# Reshaping an antibody interface with Mb1300c

The starting design is an antibody Fv modelled against protein Mb1300c from Mycobacterium bovis. Its heavy chain reaches the target's loops, its light chain lies against a helix, and the two meet over a strand.

Target sequence: ADVYGAIAYSGNGSWGRSWDYPTRAAAEATAVKSCGYSDCKVLTSFTACGAVAANDRAYQGGVGPTLAAAMKDALTKLGGGYIDTWACN

Starting design: VH: QVQLVQSGAEVKKPGASVKVSCKAFGYTFTGYYIHWVRQAPGQGLEWVGWINPNLGSPKYAQKFQGRVTMTRDTSISTAYMELSRLRSDDTAVYYCARQRWESINRYLDVWGQGTMVTVSS VL: DIQMTQSPSSVSASVGDRVTIACRASQDILGELNWYQQRPGKAPQLLIYAADNLQSGVPSRFSGSGSGTDFTLTINSLQPEDFATYYCQQYIMPPFTFGGGTKLEIK

Predicted complex (target, then binder):
């Protein structure tokens, strides 16, 4: 069966994660709730793996069929940085 | 010439604190993360944490969370690491090292000379 | 935390030998791996970044390879000045952990 996960971030760098949820909406809502701030927004929503890359200015989400793919996607979109969080179903 | 110069050796008793300084020369201090890495006698390298000199926002290895504080003073291009509640297994050489923060390649290209901290009764 | 495992922990070799040092990550780190050389009593120095890129000034006898979880450092024609301890370090995510080191002794 398909499962969903998500990672949400605040501009202040706080974050929440979810994985192995039955719907995308539930995964996203859980990640936002866990993030814990009014400005939390979903940066990645995934069926296999998601990752968030960070630098001192920005955060970028990525997705992929493996953790490696998700990390590469996030780092490429950010243009560098390091991996701050990740989750896989 | 680019260099990082650290404060001198310290001898401390268990339970005390130590504050090591790392002064930058020859480059724009705020353009680089400062990492702290330690090495116990005869042992390998252990990452302690880093600080972004612009924001003053440190990140620590979980092992040191609650005992380490990293700060900086940009007016004198100096980073600091303070380790509290010292115990004998904190005896090590403590290095600072820089990493350019706007680079896709993240390596420690310049290291300080190291500061020996000895914790003994 | 990503665990970095180096092998061997020490090696003895003769001038002119080829030496290979292995580093394994506990999870995929792409190619985000550095190699450092540390001579006795000195701070570490960067040798290789991004798994296979030589830092400026590093002799061409040093090379790095690998991706994912398995990486190697090779010295093709060992010289007396290569007596040192070598460390790998992942930099994909904090804490930016080091391997345990490989001490290279010249016979």
């Amino acid at each position: 069966a398909d499962v969903y996960g998500a990672i949400a971030y605040s501009g202040n760098g706080s974050w929440g994660r979810s994985w192995d949820y039955p719907t995308r909406a539930a995964a996203e809502a859980t990640a936002v709730k866990s993030c814990g701030y009014s400005d939390c927004k979903v940066l990645t929503s995934f069926t296999a793996c998601g990752a968030v890359a960070a630098n001192d200015r920005a955060y970028q989400g990525g997705v992929g069929p493996t953790l490696a793919a998700a990390m590469k996607d996030a780092l490429t979109k950010l243009g560098g940085g390091y991996i701050d969080t990740w989750a896989c179903n | 010439q680019v260099q990082l110069v650290q404060s001198g050796a310290e001898v401390k008793k268990p339970g005390a604190s130590v504050k090591v300084s790392c002064k930058a020369f020859g480059y724009t201090f705020t353009g680089y993360y400062i990492h702290w890495v330690r090495q116990a006698p005869g042992q390998g390298l252990e990452w302690v944490g880093w600080i972004n000199p612009n924001l003053g926002s440190p990140k620590y290895a979980q092992k040191f969370q609650g005992r380490v504080t990293m700060t900086r003073d940009t007016s004198i291009s100096t980073a600091y690491m303070e380790l509290s509640r010292l115990r004998s297994d904190d005896t090590a050489v403590y290095y600072c090292a820089r990493q350019r923060w706007e680079s896709i390649n993240r390596y420690l290209d310049v290291w300080g000379q190291g500061t020996m901290v000895t914790v003994s009764s | 935390d990503i665990q970095m495992t180096q092998s061997p922990s020490s090696v003895s070799a003769s001038v002119g030998d080829r030496v290979t040092i292995a580093c394994r990550a506990s999870q995929d780190i792409l190619g985000e791996l550095n190699w450092y050389q540390q001579r006795p009593g000195k701070a570490p120095q960067l040798l290789i970044y991004a798994a296979d890129n030589l830092q400026s000034g590093v002799p061409s006898r040093f090379s790095g390879s690998g991706s994912g979880t398995d990486f190697t450092l090779t010295i093709n024609s060992l010289q007396p000045e290569d007596f040192a301890t070598y460390y790998c370090q992942q930099y994909i995510m904090p804490p930016f952990t080091f391997g345990g080191g490989t001490k290279l002794e010249i016979k």

All structures and binding effects described here are computed, and none has been checked by experiment. Numbering is sequential along each chain, and residues marked heavy or light belong to the antibody.

At the outset, heavy W50, heavy R106, light P94 and light F96 surround target Y82. Heavy Y33, N52 and W101 meet target D56, while salt bridges join heavy E102 to target R57 and heavy K59 to target D84. Light D28 and L30 rest on the helix, and light I92 and M93 lie along the strand. Each step alters the parent sequence, meaning the best design so far.

## The charged loop and the helix

What happens with L to K at heavy position 55 and S to E at heavy position 103?

The pair is computed to be favorable, and both changes enter the parent sequence. In CDR-H2, heavy L55 only grazes target D56, whereas lysine lies against it and hydrogen-bonds to its backbone. A positive side chain plausibly suits this acidic spot. Heavy position 103 has no lasting contact before or after, though its contribution cannot be separated out.

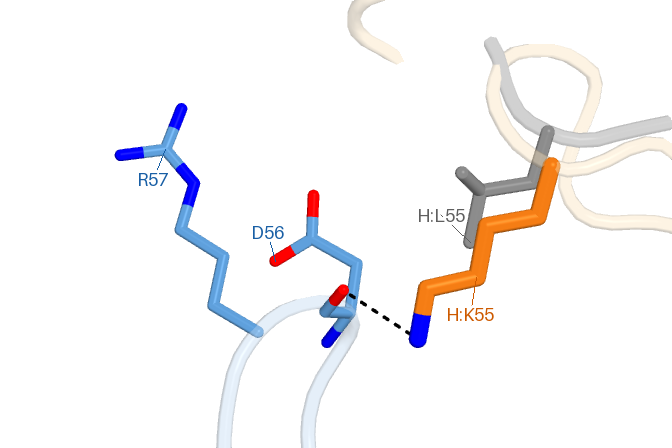
L to K at heavy position 55, with the old side chain in gray, the new one in orange, and target D56 and R57 in blue. The close-ups each come from a single predicted structure, whose polar contacts are dashed; the text counts only contacts that most of the models share.

How does the design respond to L to V at light position 30 and M to W at light position 93?

This step is predicted to be very harmful and is dropped. In the parent sequence, light L30 touches target A68 and K72, and light M93 touches target I83 and W86. The variant cannot be placed reliably on the target, so its contacts are unknown. Valine may be too short, or tryptophan too bulky to replace a flexible methionine.

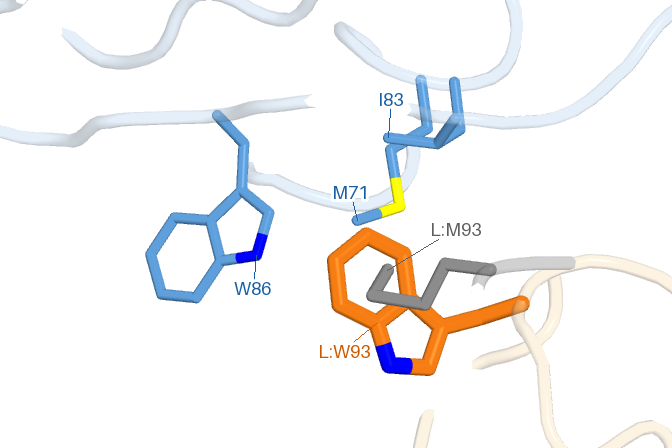
M to W at light position 93, with target M71, I83 and W86.

What about L to F at heavy position 108 with E to Q at light position 32?

The modelled interaction gets stronger, and both changes are kept. Light Q32 brushes target L75, where glutamate had no stable contact, and heavy R106 gains contact with target Y82. Heavy position 108 stays off the target. Removing a charge near leucine may help, or phenylalanine may steady CDR-H3, but neither is tested alone.

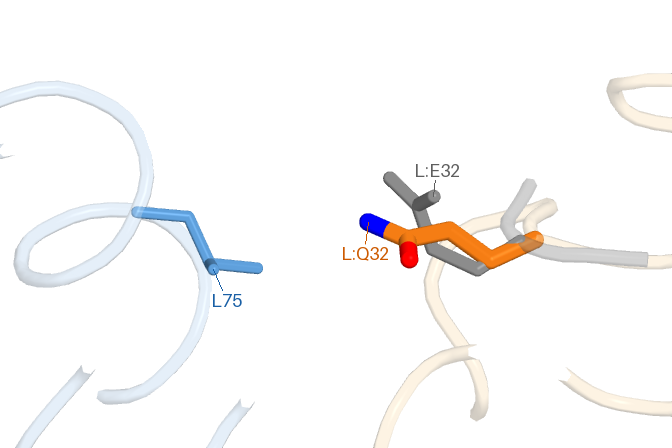
E to Q at light position 32, with target L75.

## CDR-H3 and the light-chain loops

What follows from W to S at heavy position 101 and I to S at heavy position 104?

Together they are predicted to be harmless but bring no gain, so the parent sequence stays. Heavy W101 lies against target D56 and R57, while serine only skims D56. Heavy position 104 loses its faint contact with target G79 and G80. Heavy K55 settles against target D56, perhaps compensating, although light F96 leaves target Y82.

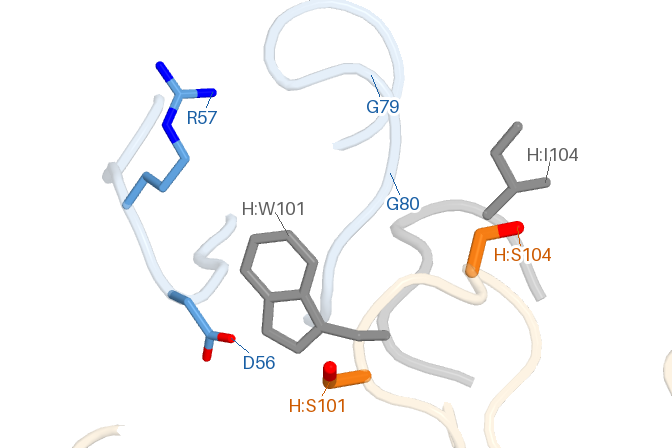
W to S at heavy position 101 and I to S at heavy position 104, with target D56, R57, G79 and G80.

How do E to Y at heavy position 103 and P to F at light position 94 fare?

They are computed to be unfavorable and are not kept. Light F94 meets target Y82 as proline did, but heavy R106 and light F96 lose that ring, and light L30 loses target A68. Heavy Y103 finds no steady partner. The larger phenylalanine may be displacing its neighbors.

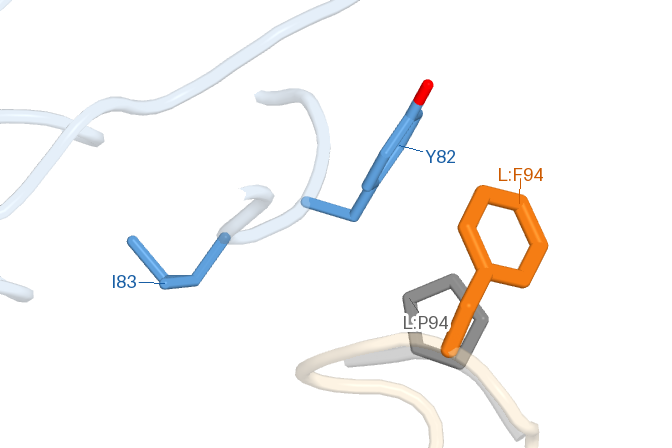
P to F at light position 94, with target Y82 and I83.

What comes of E to P at heavy position 103 and L to I at light position 30?

The modelled interaction gets weaker, so the parent sequence stands. Light L30 spans target A68, M71 and K72, whereas isoleucine, which branches nearer the backbone, reaches only A68. Heavy P103 gains a backbone hydrogen bond with target G81, but heavy N52 and W101 lose contacts with target D56. Either poorer helix coverage or a shifted CDR-H3 could be responsible.

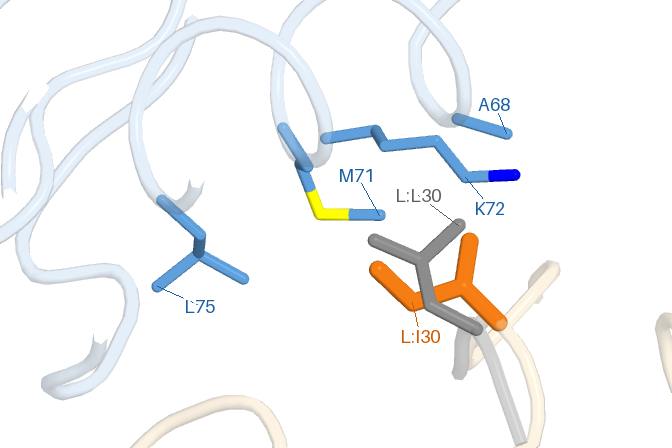
L to I at light position 30, with target A68, M71, K72 and L75.

## Along the target strand

What does I to V at light position 92 do?

It is predicted to be harmful and is discarded. Light I92 bridges helix and strand, touching target M71, L75 and I83. Valine keeps the backbone hydrogen bond to target I83 but loses that hydrophobic packing. Since this change comes alone, it suggests that isoleucine's extra carbon provides needed reach.

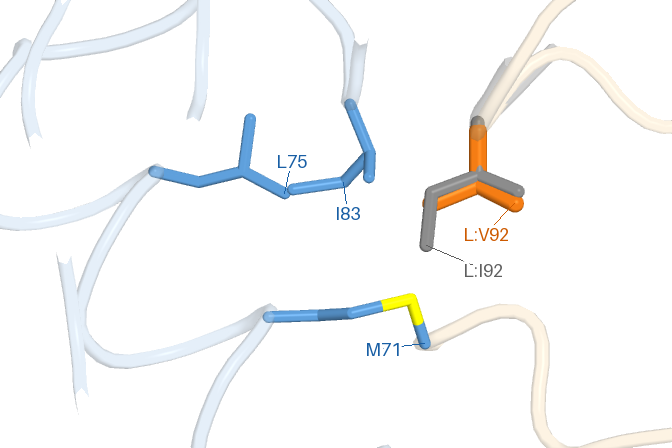
I to V at light position 92, with target M71, L75 and I83.

And E to S at heavy position 103 with P to G at light position 94?

This pair is computed to be strongly unfavorable and is left behind. Light G94 gives up proline's contact with target Y82 and merely grazes target I83, while light I92 loses target M71. A new hydrogen bond from heavy K59 to target Y82 does not make up the difference. Glycine may loosen CDR-L3, though losing the heavy-chain glutamate could also matter.

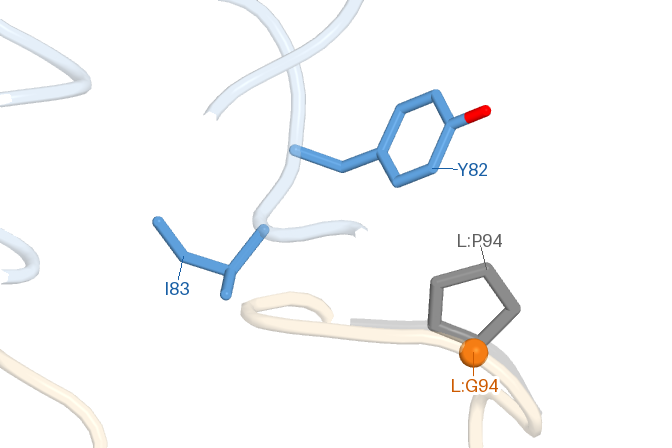
P to G at light position 94, with target Y82 and I83.

What is the effect of K to R at heavy position 59?

The modelled interaction is about the same, and lysine stays. Both side chains form the salt bridge with target D84, although arginine lacks lysine's contact with target Y82, and heavy R106 and light F96 also lose that ring. The positive charge seems to matter more here than its exact shape.

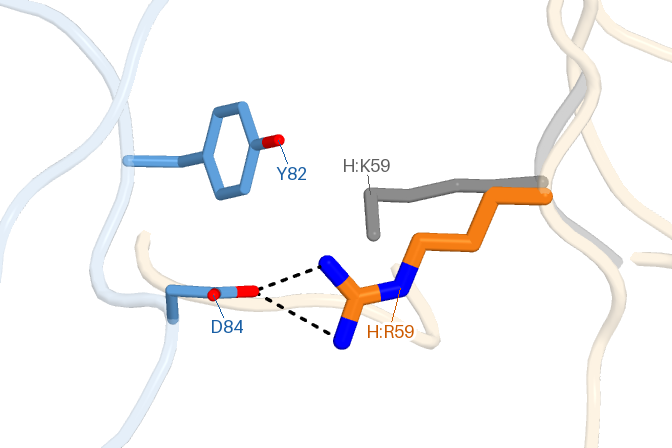
K to R at heavy position 59, with target Y82 and D84.

## The heavy chain over the glycine loop and its neighbors

How does R to V at heavy position 106 turn out?

It is predicted to be slightly harmful and is not adopted. Arginine hydrogen-bonds to the backbone of target G81 and lies across G81 and Y82, while the short valine holds no contact. The penalty is small for such a loss, perhaps because heavy I104 moves onto target G80.

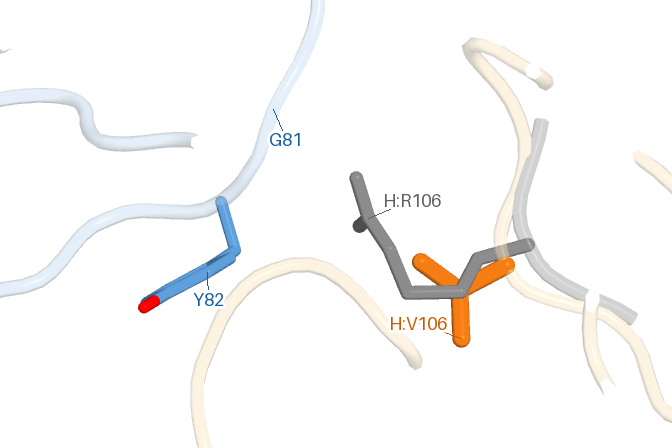
R to V at heavy position 106, with target G81 and Y82.

What happens with I to V at heavy position 104?

The change is computed to be slightly favorable and joins the parent sequence. Both side chains only brush target G79 and G80, so the contacts do not explain the gain.

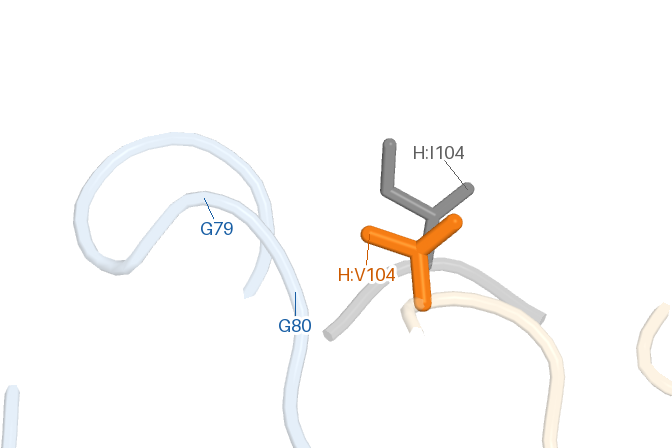
I to V at heavy position 104, with target G79 and G80.

What about W to M at heavy position 50 with V to L at heavy position 104?

The modelled interaction gets much weaker, and neither change is kept. Heavy M50 still meets target Y82, and heavy L104 sits more firmly on target G80 than valine did. However, heavy W101 loses its hold on target D56, and the salt bridge from heavy E102 to target R57 breaks. Either change might pull CDR-H3 away from the charged loop.

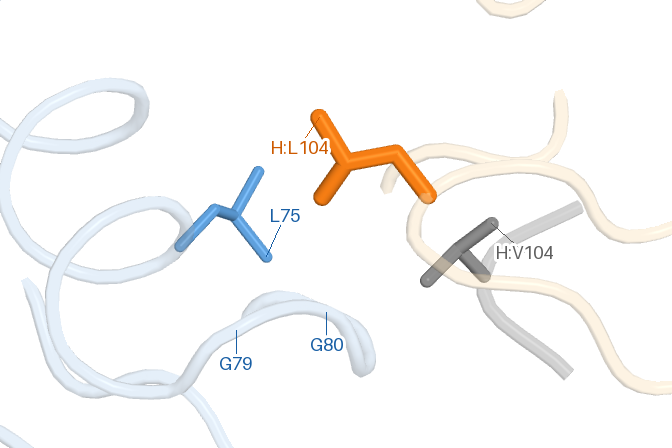
V to L at heavy position 104, with target L75, G79 and G80.

What does W to L at heavy position 50 do by itself?

It is predicted to be harmful, so tryptophan stays. Leucine loses the contact with target Y82, and the hydrogen bonds from heavy W101 to target D56 and from heavy R106 to target G81 disappear. The broad indole ring probably both covers the tyrosine and supports nearby loops.

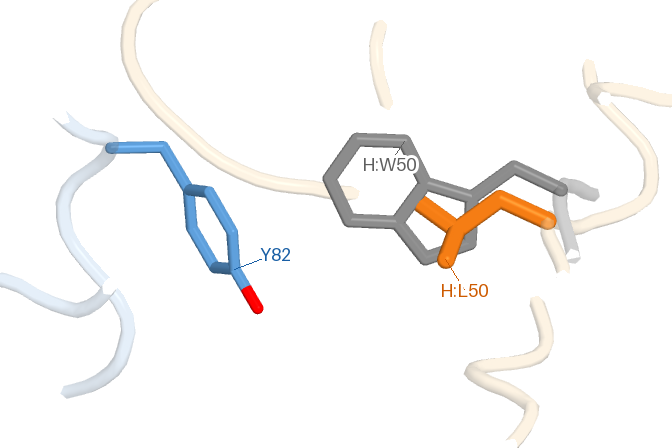
W to L at heavy position 50, with target Y82.

How does the design respond to Y to N at heavy position 33?

The change is computed to be roughly neutral and is not carried forward. In this parent sequence the tyrosine only skims target D56, and asparagine does likewise. Heavy W101 loses its hydrogen bond to target D56, while heavy R106 gains packing against target G81, perhaps an even trade.

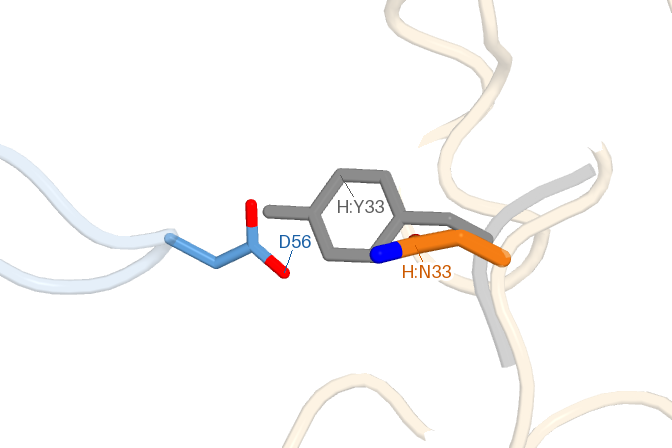
Y to N at heavy position 33, with target D56.

## The whole interface

The best design carries heavy K55, E103, V104 and F108 together with light Q32. Its predicted interaction is far stronger than that of the starting design, and its interface is modelled with confidence.

Final design: VH: QVQLVQSGAEVKKPGASVKVSCKAFGYTFTGYYIHWVRQAPGQGLEWVGWINPNKGSPKYAQKFQGRVTMTRDTSISTAYMELSRLRSDDTAVYYCARQRWEEVNRYFDVWGQGTMVTVSS VL: DIQMTQSPSSVSASVGDRVTIACRASQDILGQLNWYQQRPGKAPQLLIYAADNLQSGVPSRFSGSGSGTDFTLTINSLQPEDFATYYCQQYIMPPFTFGGGTKLEIK

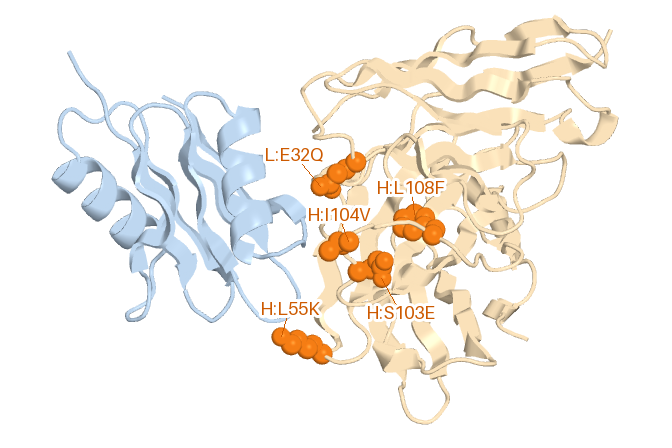
The final complex, with the target in pale blue, the binder in pale orange, and side chains that differ from the start as orange spheres.

What does this target want from a binder?

The predictions favor closely fitted hydrophobic side chains over the helix and strand. Isoleucine at light position 92 reaches target M71, L75 and I83, and tryptophan at heavy position 50 covers target Y82, each supported by a single change. Paired changes suggest, less firmly, keeping light L30, M93 and P94.

Around this core, the models favor complementary polar groups: lysine at heavy position 55 near target D56, glutamate at heavy position 102 facing target R57, a positive residue at heavy position 59 facing target D84, and arginine at heavy position 106 reaching the backbone of target G81. Heavy positions 33 and 101 appear more tolerant, and valine has a slight edge at heavy position 104. The predictions argue against shrinking the core side chains, and against added bulk or flexibility in CDR-L3.